Client: Which surface of the target does this binder cover? The target is urease subunit beta from Actinomycetes, perhaps only one domain of it, and the binder is a 92-residue minibinder.
Target sequence: MSGSAAGYGTAPGAAPTIELNPGRRTTTLRVANTGDRAVQVGSHYHFFEVNPALSFDREAAWGMHLSIPSGLAVRFEPGDTREVELVDFGGRRVLFGFAGLTEGALDDPAVKAAALENLPVFLASNDALPEELN
Starting binder sequence: GRISEEELREIARRLRRRVRRKFDIRRRLRDFIRKASELLDAEPEVLELGGRALVIDFVTKRGDRVRVYVDGYDDPDVRQPPNVMVYVEDDQ

Predicted structure:
């Protein structure tokens, strides 16, 4: 299964009417902070593009953001490994901003292919660029 | 029609330029929201500020729900202006 999490339909959980958004896939990923600083990721950040210090199956996060209430965030302390639940972006699925890896439609195969092609350089930038503390 | 991909790209570009310096959301919130409202020709409908991220929804006169998200001001590794994302969350 390339890039898609299993599990559609009603979310398991505490609230029986959590969503009515068919096609909004979710996935659970284990995320490790391999850096020496805390990283905080907000609810609607495109998870594929988060700080390179966070280690996880990046392709599985394509087109997804944290499944937490809008405006909240998850904090990853140095050395922590945490499970997070991600959910597909909804709507027209066109993103601009973040780390600049998308800049277009998430469902356009060319956009995803370009992002995946640039991913190794992006992930290496944490090591190749001077940190502010240096 | 609906807001086009090119319109979204241009709006995102303009909003990102307004936060190129480190964005202090507590101090600049009203001015940023005012500018976003002007660009989208819409009033904010939902304003959520959790931790230090800003999430604002606008429903345009064309019926698009455009979400503006500003992040990065509470990230200890931030070395550049906060990221601004603009996307449409409307019908399928």
């Amino acid at each position: 299964m390339s890039g898609s999490a299993a599990g559609y339909g009603t979310a398991p959980g505490a609230a029986p009417t959590i969503e009515l958004n068919p096609g909004r896939r979710t996935t659970t990923l284990r995320v490790a902070n391999t850096g020496d600083r805390a990283v905080q990721v907000g609810s609607h950040y495109h998870f594929f593009e988060v700080n390179p210090a966070l280690s996880f199956d990046r392709e599985a996060a394509w087109g997804m953001h944290l499944s937490i209430p809008s405006g909240l965030a998850v904090r990853f302390e140095p050395g922590d490994t945490r499970e997070v639940e991600l959910v597909d972006f909804g709507g027209r699925r066109v993103l601009f901003g973040f780390a600049g890896l998308t800049e277009g439609a998430l469902d356009d195969p060319a956009v995803k292919a370009a992002a995946l092609e640039n991913l190794p350089v992006f992930l290496a930038s944490n090591d190749a660029l001077p940190e502010e503390l240096n | 029609g609906r807001i086009s991909e090119e319109e979204l790209r241009e709006i995102a570009r303009r909003l990102r330029r307004r936060v190129r310096r480190k964005f202090d959301i507590r101090r600049r919130l009203r001015d940023f929201i005012r500018k976003a409202s002007e660009l989208l020709d819409a009033e904010p409908e939902v304003l959520e500020l959790g931790g230090r991220a800003l999430v604002i929804d606008f429903v345009t006169k064309r019926g698009d729900r455009v979400r503006v998200y500003v992040d990065g001001y509470d990230d200890p590794d931030v070395r550049q202006p906060p990221n601004v994302m603009v996307y449409v969350e409307d019908d399928q």

Consultant: It covers a mostly greasy patch edged with charge. At the centre is the target strand V94, L95, F96, which runs into a loop with G97 and F98. On one side lie the target's G42, H44 and Y45, and on the other the arginines R92 and R93, with R37 at the rim. The binder lays its first helix (E5, L8, R9, A12) over the target's V94 and F96, and its last strand (N83 to V88) along the target's F89 to F98. Every structure and every verdict on binding here is computed, and none is measured. The starting binder is the first reference, and an edit joins the reference only when it is predicted to improve it.

Client: The first trial is A12E/V86F. In the reference, A12 sits on helix 1 against the target's F96, and V86, on the last strand, lightly touches the target's V94, L95 and F96. After A12E/V86F, how well does this binder bind?

Consultant: Probably much less well than before, so the reference stays. The model gives no dependable placement for either new side chain. A likely reason is that E12 puts a charge where a small, greasy residue faces an aromatic ring, though the bulk of F86 could matter as much.

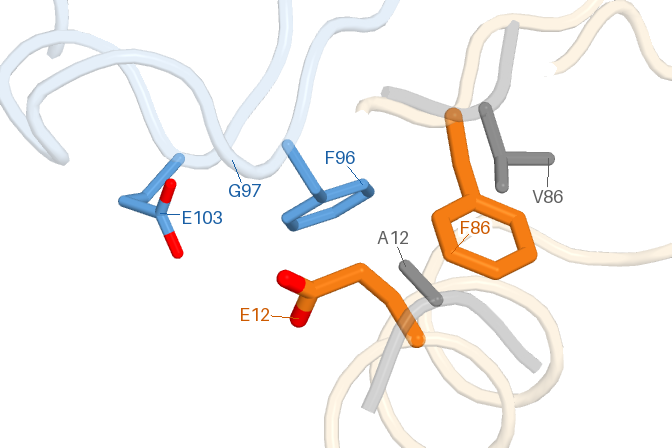
Close-up of A12E/V86F, with the old side chains in gray, the new ones in orange and the target's F96, G97 and E103 in blue. Throughout, dashed lines are the polar contacts of just the one model drawn; only those that persist from model to model count as bonds in the text.

Client: Next is M85I. M85 is on the last strand and packs against the target's F98. My supervisor wants this checked: is the M85I version a better binder than the reference?

Consultant: No, it is predicted to be a poorer binder, and the edit is dropped. I85 still packs against the target's F98, and the binder's P81 even gains contact with the target's L129. The listed contacts therefore don't explain the loss; perhaps the shorter, branched side chain fills the space less well.

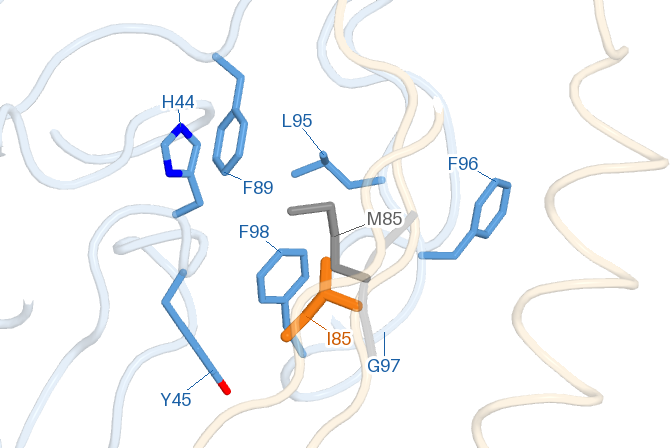
Close-up of M85I, with the target's H44, Y45, F89, L95, F96, G97 and F98.

Client: Then E48F/D90E. E48, on the first strand, packs on the target's S70, and D90, near the end of the chain, grazes the target's G91. Is binding lost with E48F/D90E?

Consultant: No, it is predicted to be preserved, at about the same level. With no gain, neither edit is kept. F48 moves its contact to the target's G71, while E90 forms a salt bridge with the target's R24 and packs on G91. The binder's Y87 trades packing on the target's H44 for a hydrogen bond to it. The new contacts seem to add little overall.

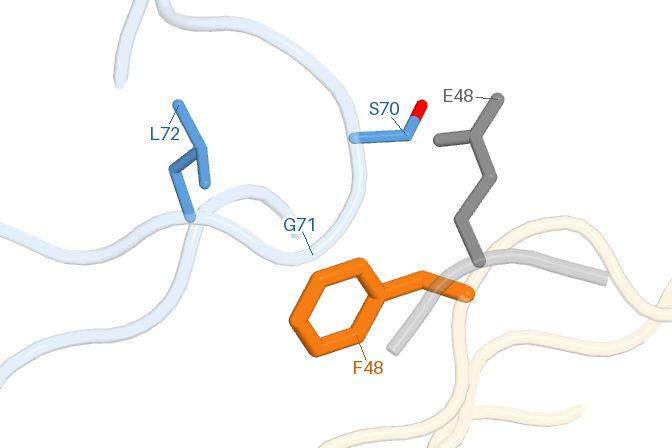
Close-up of E48F, with the target's S70, G71 and L72.

Client: The fourth trial is D71E/V78P/N83D/V88L. D71 packs on the target's Y45, and V78 has no steady contact. N83 hydrogen-bonds to the target's Y45 and packs on Y45 and F98. V88 pairs backbone to backbone with the target's R92 and packs on it. Would these edits likely compromise the binder's hold?

Consultant: Unlikely; the hold is predicted to tighten, and all four edits enter the reference. E71's side chain now hydrogen-bonds to the backbone of the target's G42. L88 reaches both R92 and V94 of the target, and its backbone pairs with V94. D83 loses N83's steady contacts, and P78 makes none. The longer side chains at 71 and 88 may help, but the four edits can't be separated.

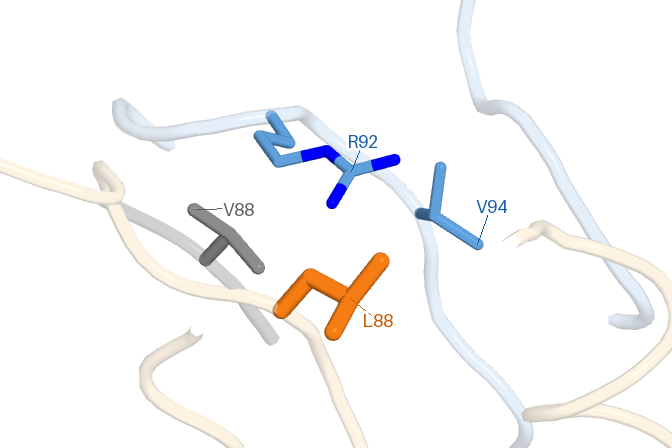
Close-up of V88L, with the target's R92 and V94.

Client: Now V55I, on the second strand, where V55 has no steady contact with the target. Is the V55I variant worse at binding than the reference?

Consultant: No, it is predicted to be equivalent, so V55 stays for now. I55 packs on the target's S70, and the binder's D83 picks up a hydrogen bond to the target's Y45. A slightly larger greasy residue beside a small polar one probably gains little.

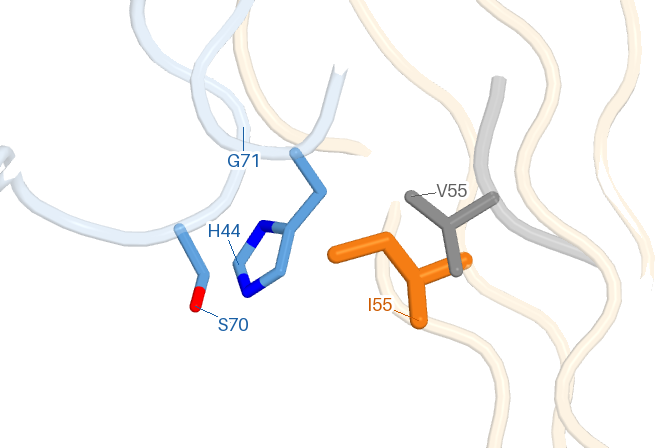
Close-up of V55I, with the target's H44, S70 and G71.

Client: Next, E5F/R16K, both on helix 1. E5 packs on the target's V94, and R16 grazes the target's F98. How well does the binder bind after E5F/R16K?

Consultant: Probably better than before, and both edits are carried forward. F5 packs on the target's V94 and F96, and K16's side chain hydrogen-bonds to the backbone of the target's F98. Elsewhere, the binder's R9 forms a salt bridge with the target's E103. Swapping a charge for an aromatic ring over a greasy patch is a plausible cause, but this trial doesn't separate F5 from K16.

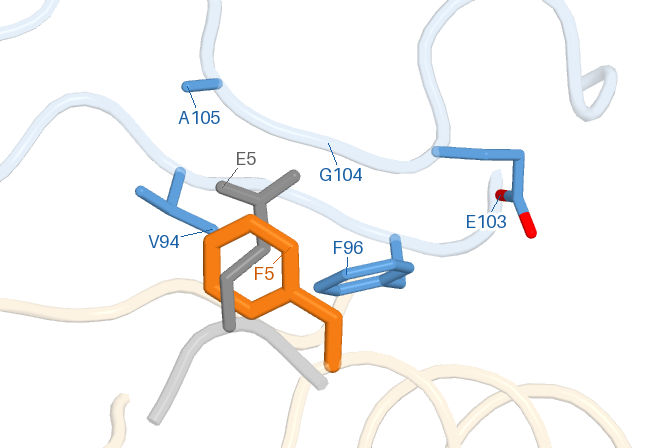
Close-up of E5F, with the target's V94, F96, E103, G104 and A105.

Client: The seventh trial is F5M/E71L/E89Q/D90S. F5 packs on the target's V94 and F96. E71 packs on the target's V41 and Y45 and hydrogen-bonds to the backbone of G42. E89 lightly touches the target's G91 and R92, and D90 packs on G91. Is this version a better binder than the reference?

Consultant: No, it is predicted to be a far poorer one, and the reference is unchanged. The model can't place the variant reliably, so its new contacts can't be read. One likely factor is that L71 can't make E71's side-chain hydrogen bond, but with four edits the blame can't be assigned.

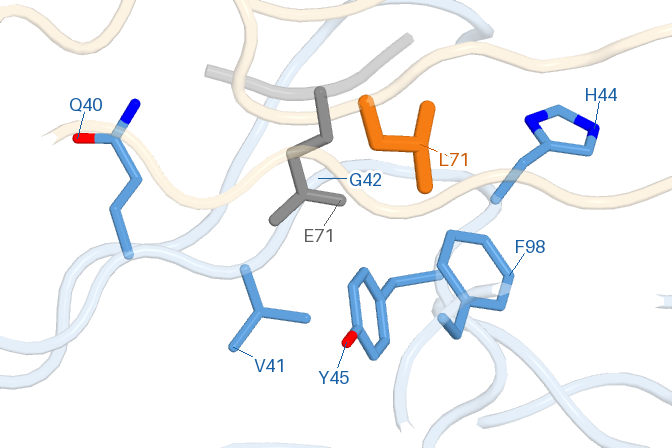
Close-up of E71L, the variant laid onto the earlier design's pose, with the target's Q40, V41, G42, H44, Y45 and F98.

Client: Then K35A. K35 is on the second helix, with no steady contact to the target. Is binding lost with K35A?

Consultant: No, it is predicted to improve, and A35 joins the reference. A35 doesn't touch the target either, so the contacts leave the gain unexplained.

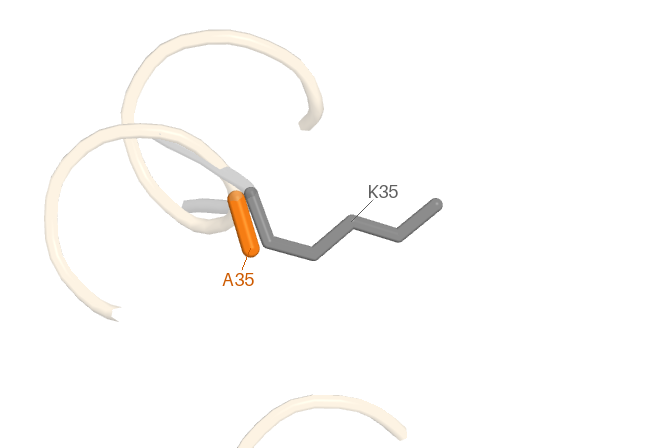
Close-up of K35A, where no target residue is close enough to be drawn.

Client: Next is R17A/E71I. R17, on helix 1, has no steady contact. E71 still packs on the target's V41 and Y45 and hydrogen-bonds to the backbone of G42. Would R17A/E71I likely compromise the hold?

Consultant: Yes, very likely: the predicted drop is large, and neither edit is kept. I71 packs on the target's G42 and Y45 but loses the hydrogen bond, which a greasy side chain can't make. The binder's R52 and D90 also lose their packing on the target's A73 and G91. That points towards E71, though R17A is not ruled out.

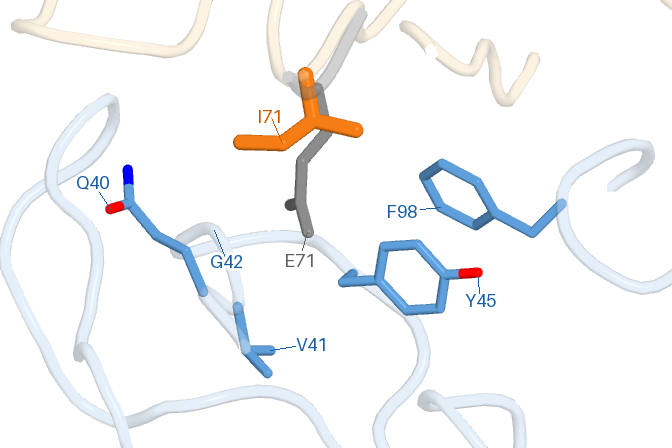
Close-up of E71I, with the target's Q40, V41, G42, Y45 and F98.

Client: The tenth trial is A12V/R79L. A12 packs on the target's F96. R79, in a loop, forms a salt bridge with the target's D36 and packs on R37, despite their like charges. Is the A12V/R79L variant worse at binding than the reference?

Consultant: Yes, it is predicted to be far worse, and the reference stands. V12 still packs on the target's F96 and L79 on R37, but an uncharged leucine can't keep the salt bridge to D36. The binder's Y87 also loses its contacts with the target's G90. The lost charge pair is a reasonable suspect, with A12V's share unknown.

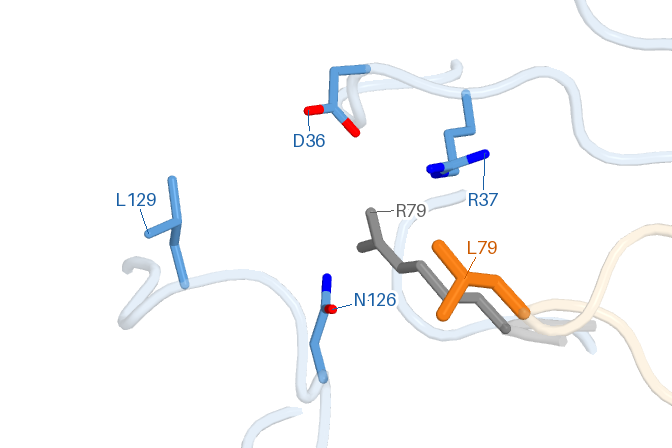
Close-up of R79L, with the target's D36, R37, N126 and L129.

Client: Now R17V/D64Q/E71M/L88Y. R17 makes no steady contact, and D64 forms a salt bridge with the target's R92. E71 keeps the contacts already described, and L88 packs on the target's R92 and V94 while pairing with both through its backbone. How well does this binder bind?

Consultant: Probably much less well, so none of the four is adopted. The modelled pose is too uncertain to show what replaces the old contacts. Q64 has no charge to offer the target's R92, which may contribute, but the trial can't single out one edit.

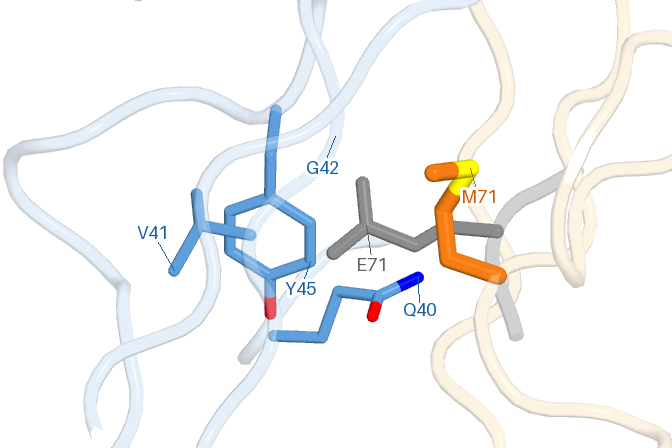
Close-up of E71M, with the target's Q40, V41, G42 and Y45.

Client: Next, Y69L/Y87M. Y69's side chain hydrogen-bonds to the backbone of the target's S43 and H44 and packs on H44 and F98. Y87 packs on the target's F89, G90, R93, V94 and L95 and hydrogen-bonds to the backbone of G90 and R93. Does this make a better binder than the reference?

Consultant: No, a poorer one by prediction, and both tyrosines stay. L69 keeps its packing on the target's H44 and F98, but M87 holds only L95. Neither new side chain can replace a tyrosine's hydrogen bonds, which probably accounts for some of the loss. The two edits aren't separated.

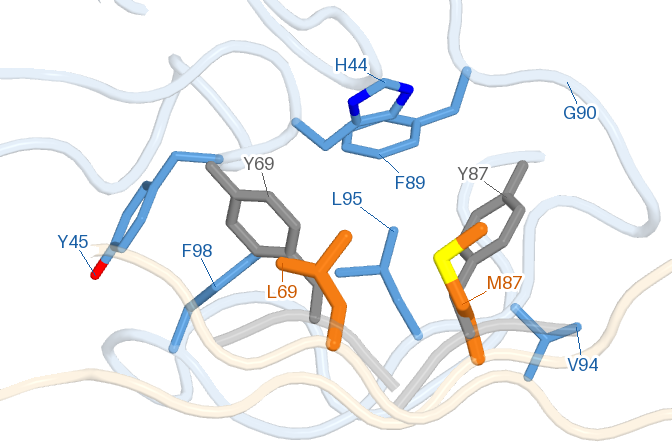
Close-up of Y69L/Y87M, with the target's H44, Y45, F89, G90, V94, L95 and F98.

Client: Then V86S/Y87G. V86 pairs backbone to backbone with the target's F96, and Y87 has the wide contacts just listed. Is binding lost with V86S/Y87G?

Consultant: Yes, binding is predicted to decline sharply, and the reference holds. No trustworthy pose emerges for the variant. G87 has no side chain to cover what Y87 covers, a likely cause, though S86 may add to it.

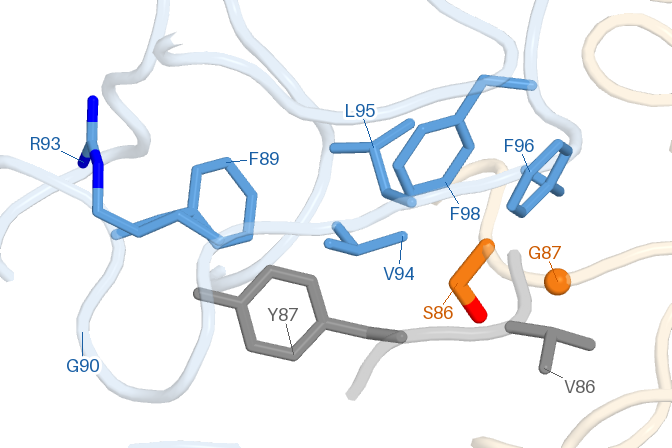
Close-up of V86S/Y87G, the variant laid onto the earlier design's pose, with the target's F89, G90, R93, V94, L95, F96 and F98.

Client: The fourteenth trial is Y69T/E71R, changing two neighbours on the third strand. Y69 holds the target's S43, H44 and F98, and E71 holds V41, G42 and Y45. Would Y69T/E71R likely compromise the hold?

Consultant: Yes, severely, according to the prediction, and both edits are rejected. The placement is again too uncertain to read contacts from. T69 is much smaller than tyrosine and has no ring, and R71 reverses the charge; either could be responsible.

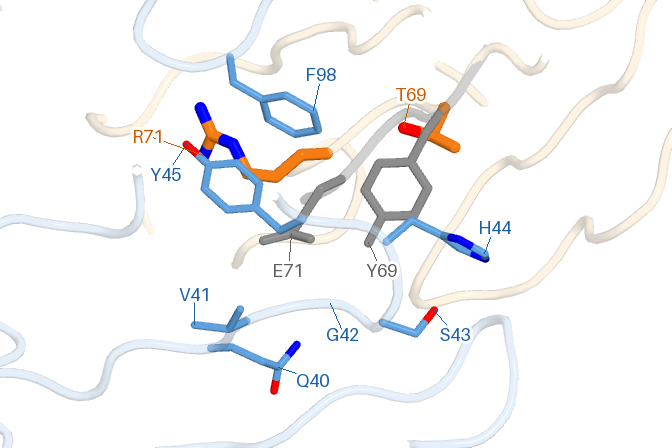
Close-up of Y69T/E71R, with the target's Q40, V41, G42, S43, H44, Y45 and F98.

Client: Next, R2K/R17P/R21L/D90E. R2 sits near the target's R92, which has the same charge. R17 and R21 make no steady contact, and D90 packs on the target's G91. Is this variant worse at binding than the reference?

Consultant: Yes, it is predicted to be far worse, and nothing is carried over. Contacts change little: E90 only grazes the target's G91 and R92, and the binder's R52 leaves A73. Proline tends to disrupt helices, so R17P within helix 1 is a plausible culprit, but not an isolated one.

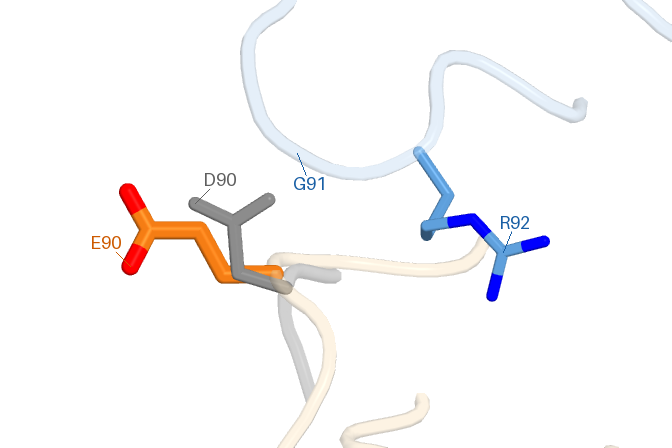
Close-up of D90E, with the target's G91 and R92.

Client: Now F5E alone, at a position where F5 packs on the target's V94 and F96. How well does the binder bind after F5E?

Consultant: Probably much less well than before, so F5 remains. E5 keeps contact with the target's F96 but loses V94, although the binder's R9 gains a hydrogen bond to the backbone of E103. A charged side chain likely suits this greasy patch poorly. As a single edit, this ties the predicted loss to position 5.

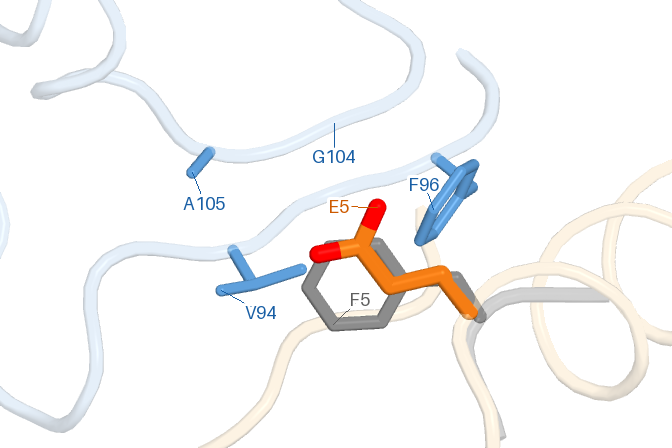
Close-up of F5E, with the target's V94, F96, G104 and A105.

Client: The seventeenth trial is G51A/V55I. G51 grazes the target's G71, and V55 grazes S70. Is the G51A/V55I version a better binder than the reference?

Consultant: Yes, it is predicted to be the better binder, and both edits enter the reference. A51 has no steady contact, and I55 only brushes the target's H44 and S70. Elsewhere, the binder's D77 forms a salt bridge with the target's R37, and M85 adds packing on F89. V55I alone made no clear difference in an earlier reference, so the gain may depend on G51A or on the pairing; the contacts don't settle it.

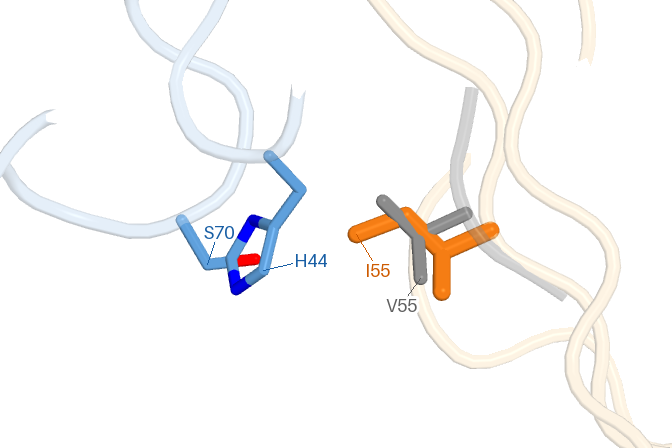
Close-up of V55I, with the target's H44 and S70.

Client: Then M85V/L88D. M85 packs on the target's F89, L95 and F98. L88 packs on the target's R92 and V94 and pairs with both through its backbone. Is binding lost with M85V/L88D?

Consultant: Yes, a large decline is predicted, and the reference is kept. V85 reaches only the target's F98. D88's side chain hydrogen-bonds to the backbone of the target's R92, but contact with V94 is gone, as is the backbone pairing between the binder's V84 and the target's F98. Less greasy surface at both positions is the probable reason, with the shares unknown.

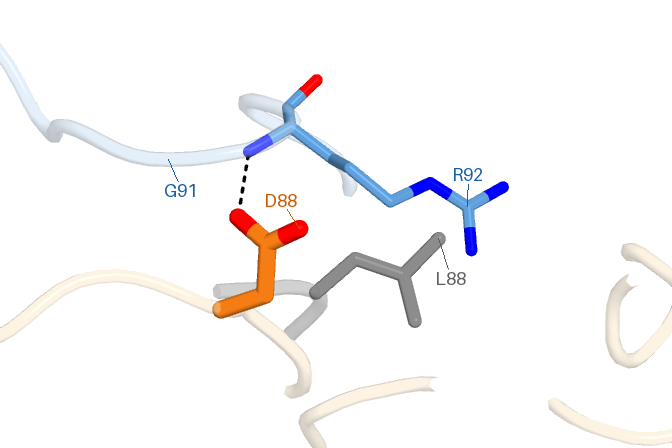
Close-up of L88D, the old binder laid onto the new pose, with the target's G91 and R92.

Client: And R9H/D83M? R9 packs on the target's F96 and forms a salt bridge with E103. D83 hydrogen-bonds to the target's Y45 and packs on Y45 and F98. Would R9H/D83M likely compromise the hold?

Consultant: Yes, badly, by prediction, and the reference stays as it is. The variant has no reliable pose. M83 can't make D83's side-chain hydrogen bond, and H9 is less suited to a salt bridge, so either change could contribute.

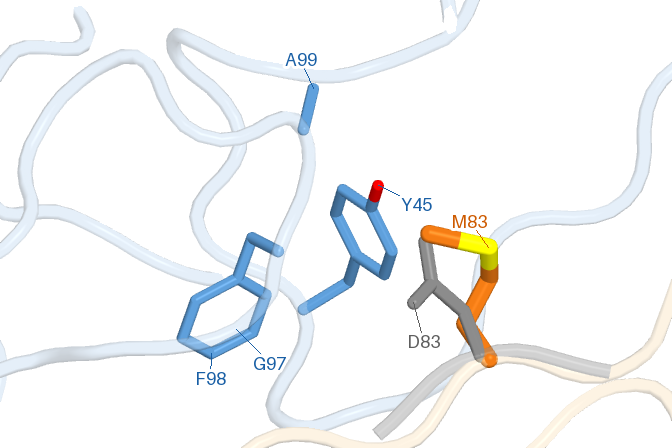
Close-up of D83M, with the target's Y45, G97, F98 and A99.

Client: Which design is the overall best, then?

Consultant: The one that takes in G51A/V55I. It also carries D71E/V78P/N83D/V88L, E5F/R16K and K35A, and it is predicted to bind far better than the starting binder.
Final binder sequence: GRISFEELREIARRLKRRVRRKFDIRRRLRDFIRAASELLDAEPEVLELGARALIIDFVTKRGDRVRVYVEGYDDPDPRQPPDVMVYLEDDQ

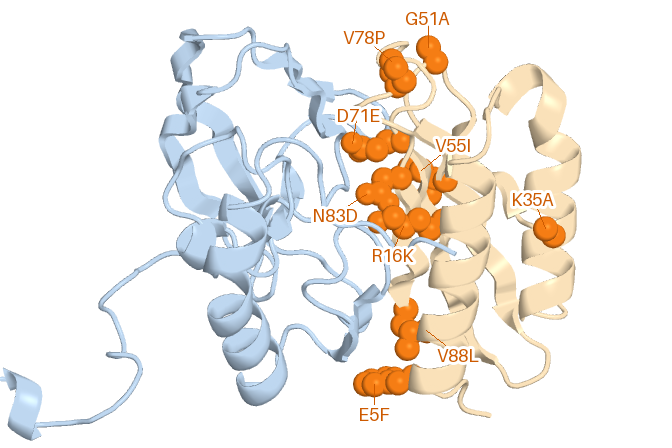
The whole final complex, with the target in pale blue, the binder in pale orange and the side chains that differ from the start as orange spheres.

Client: What does this target want from a binder?

Consultant: The predictions favor a greasy centre with polar and charged groups placed precisely around it. Over the target's V94 and F96, they favor an aromatic at binder position 5; F5E is the clearest evidence, being a single edit. Position 12 looks best left as a small alanine, though both changes there came with others. Near the target's F98, methionine at 85 is favored over isoleucine, and probably over valine. Leucine at 88 suits the target's R92 and V94 better than aspartate or tyrosine seems to, again from combined edits.

Tyrosines at 69 and 87 are worth keeping, since they join ring packing to hydrogen bonds with the target's backbone. E71 deserves the same care: leucine, isoleucine, methionine and arginine there all appear in variants predicted to be far worse, though never alone. Charges seem to pay where they meet a partner, as with R9 and the target's E103, D64 and R92, or R79 and D36. D83, beside the target's Y45, also looks better than methionine.

What to avoid, then, is a charge set into the greasy centre, a greasy side chain where a hydrogen bond or salt bridge is needed, and a proline within helix 1. Positions 48, 55 and 90 look more tolerant, though D90E also appears in one much weaker combination. K35A is a reminder that an edit away from the interface can matter for reasons the contacts don't show.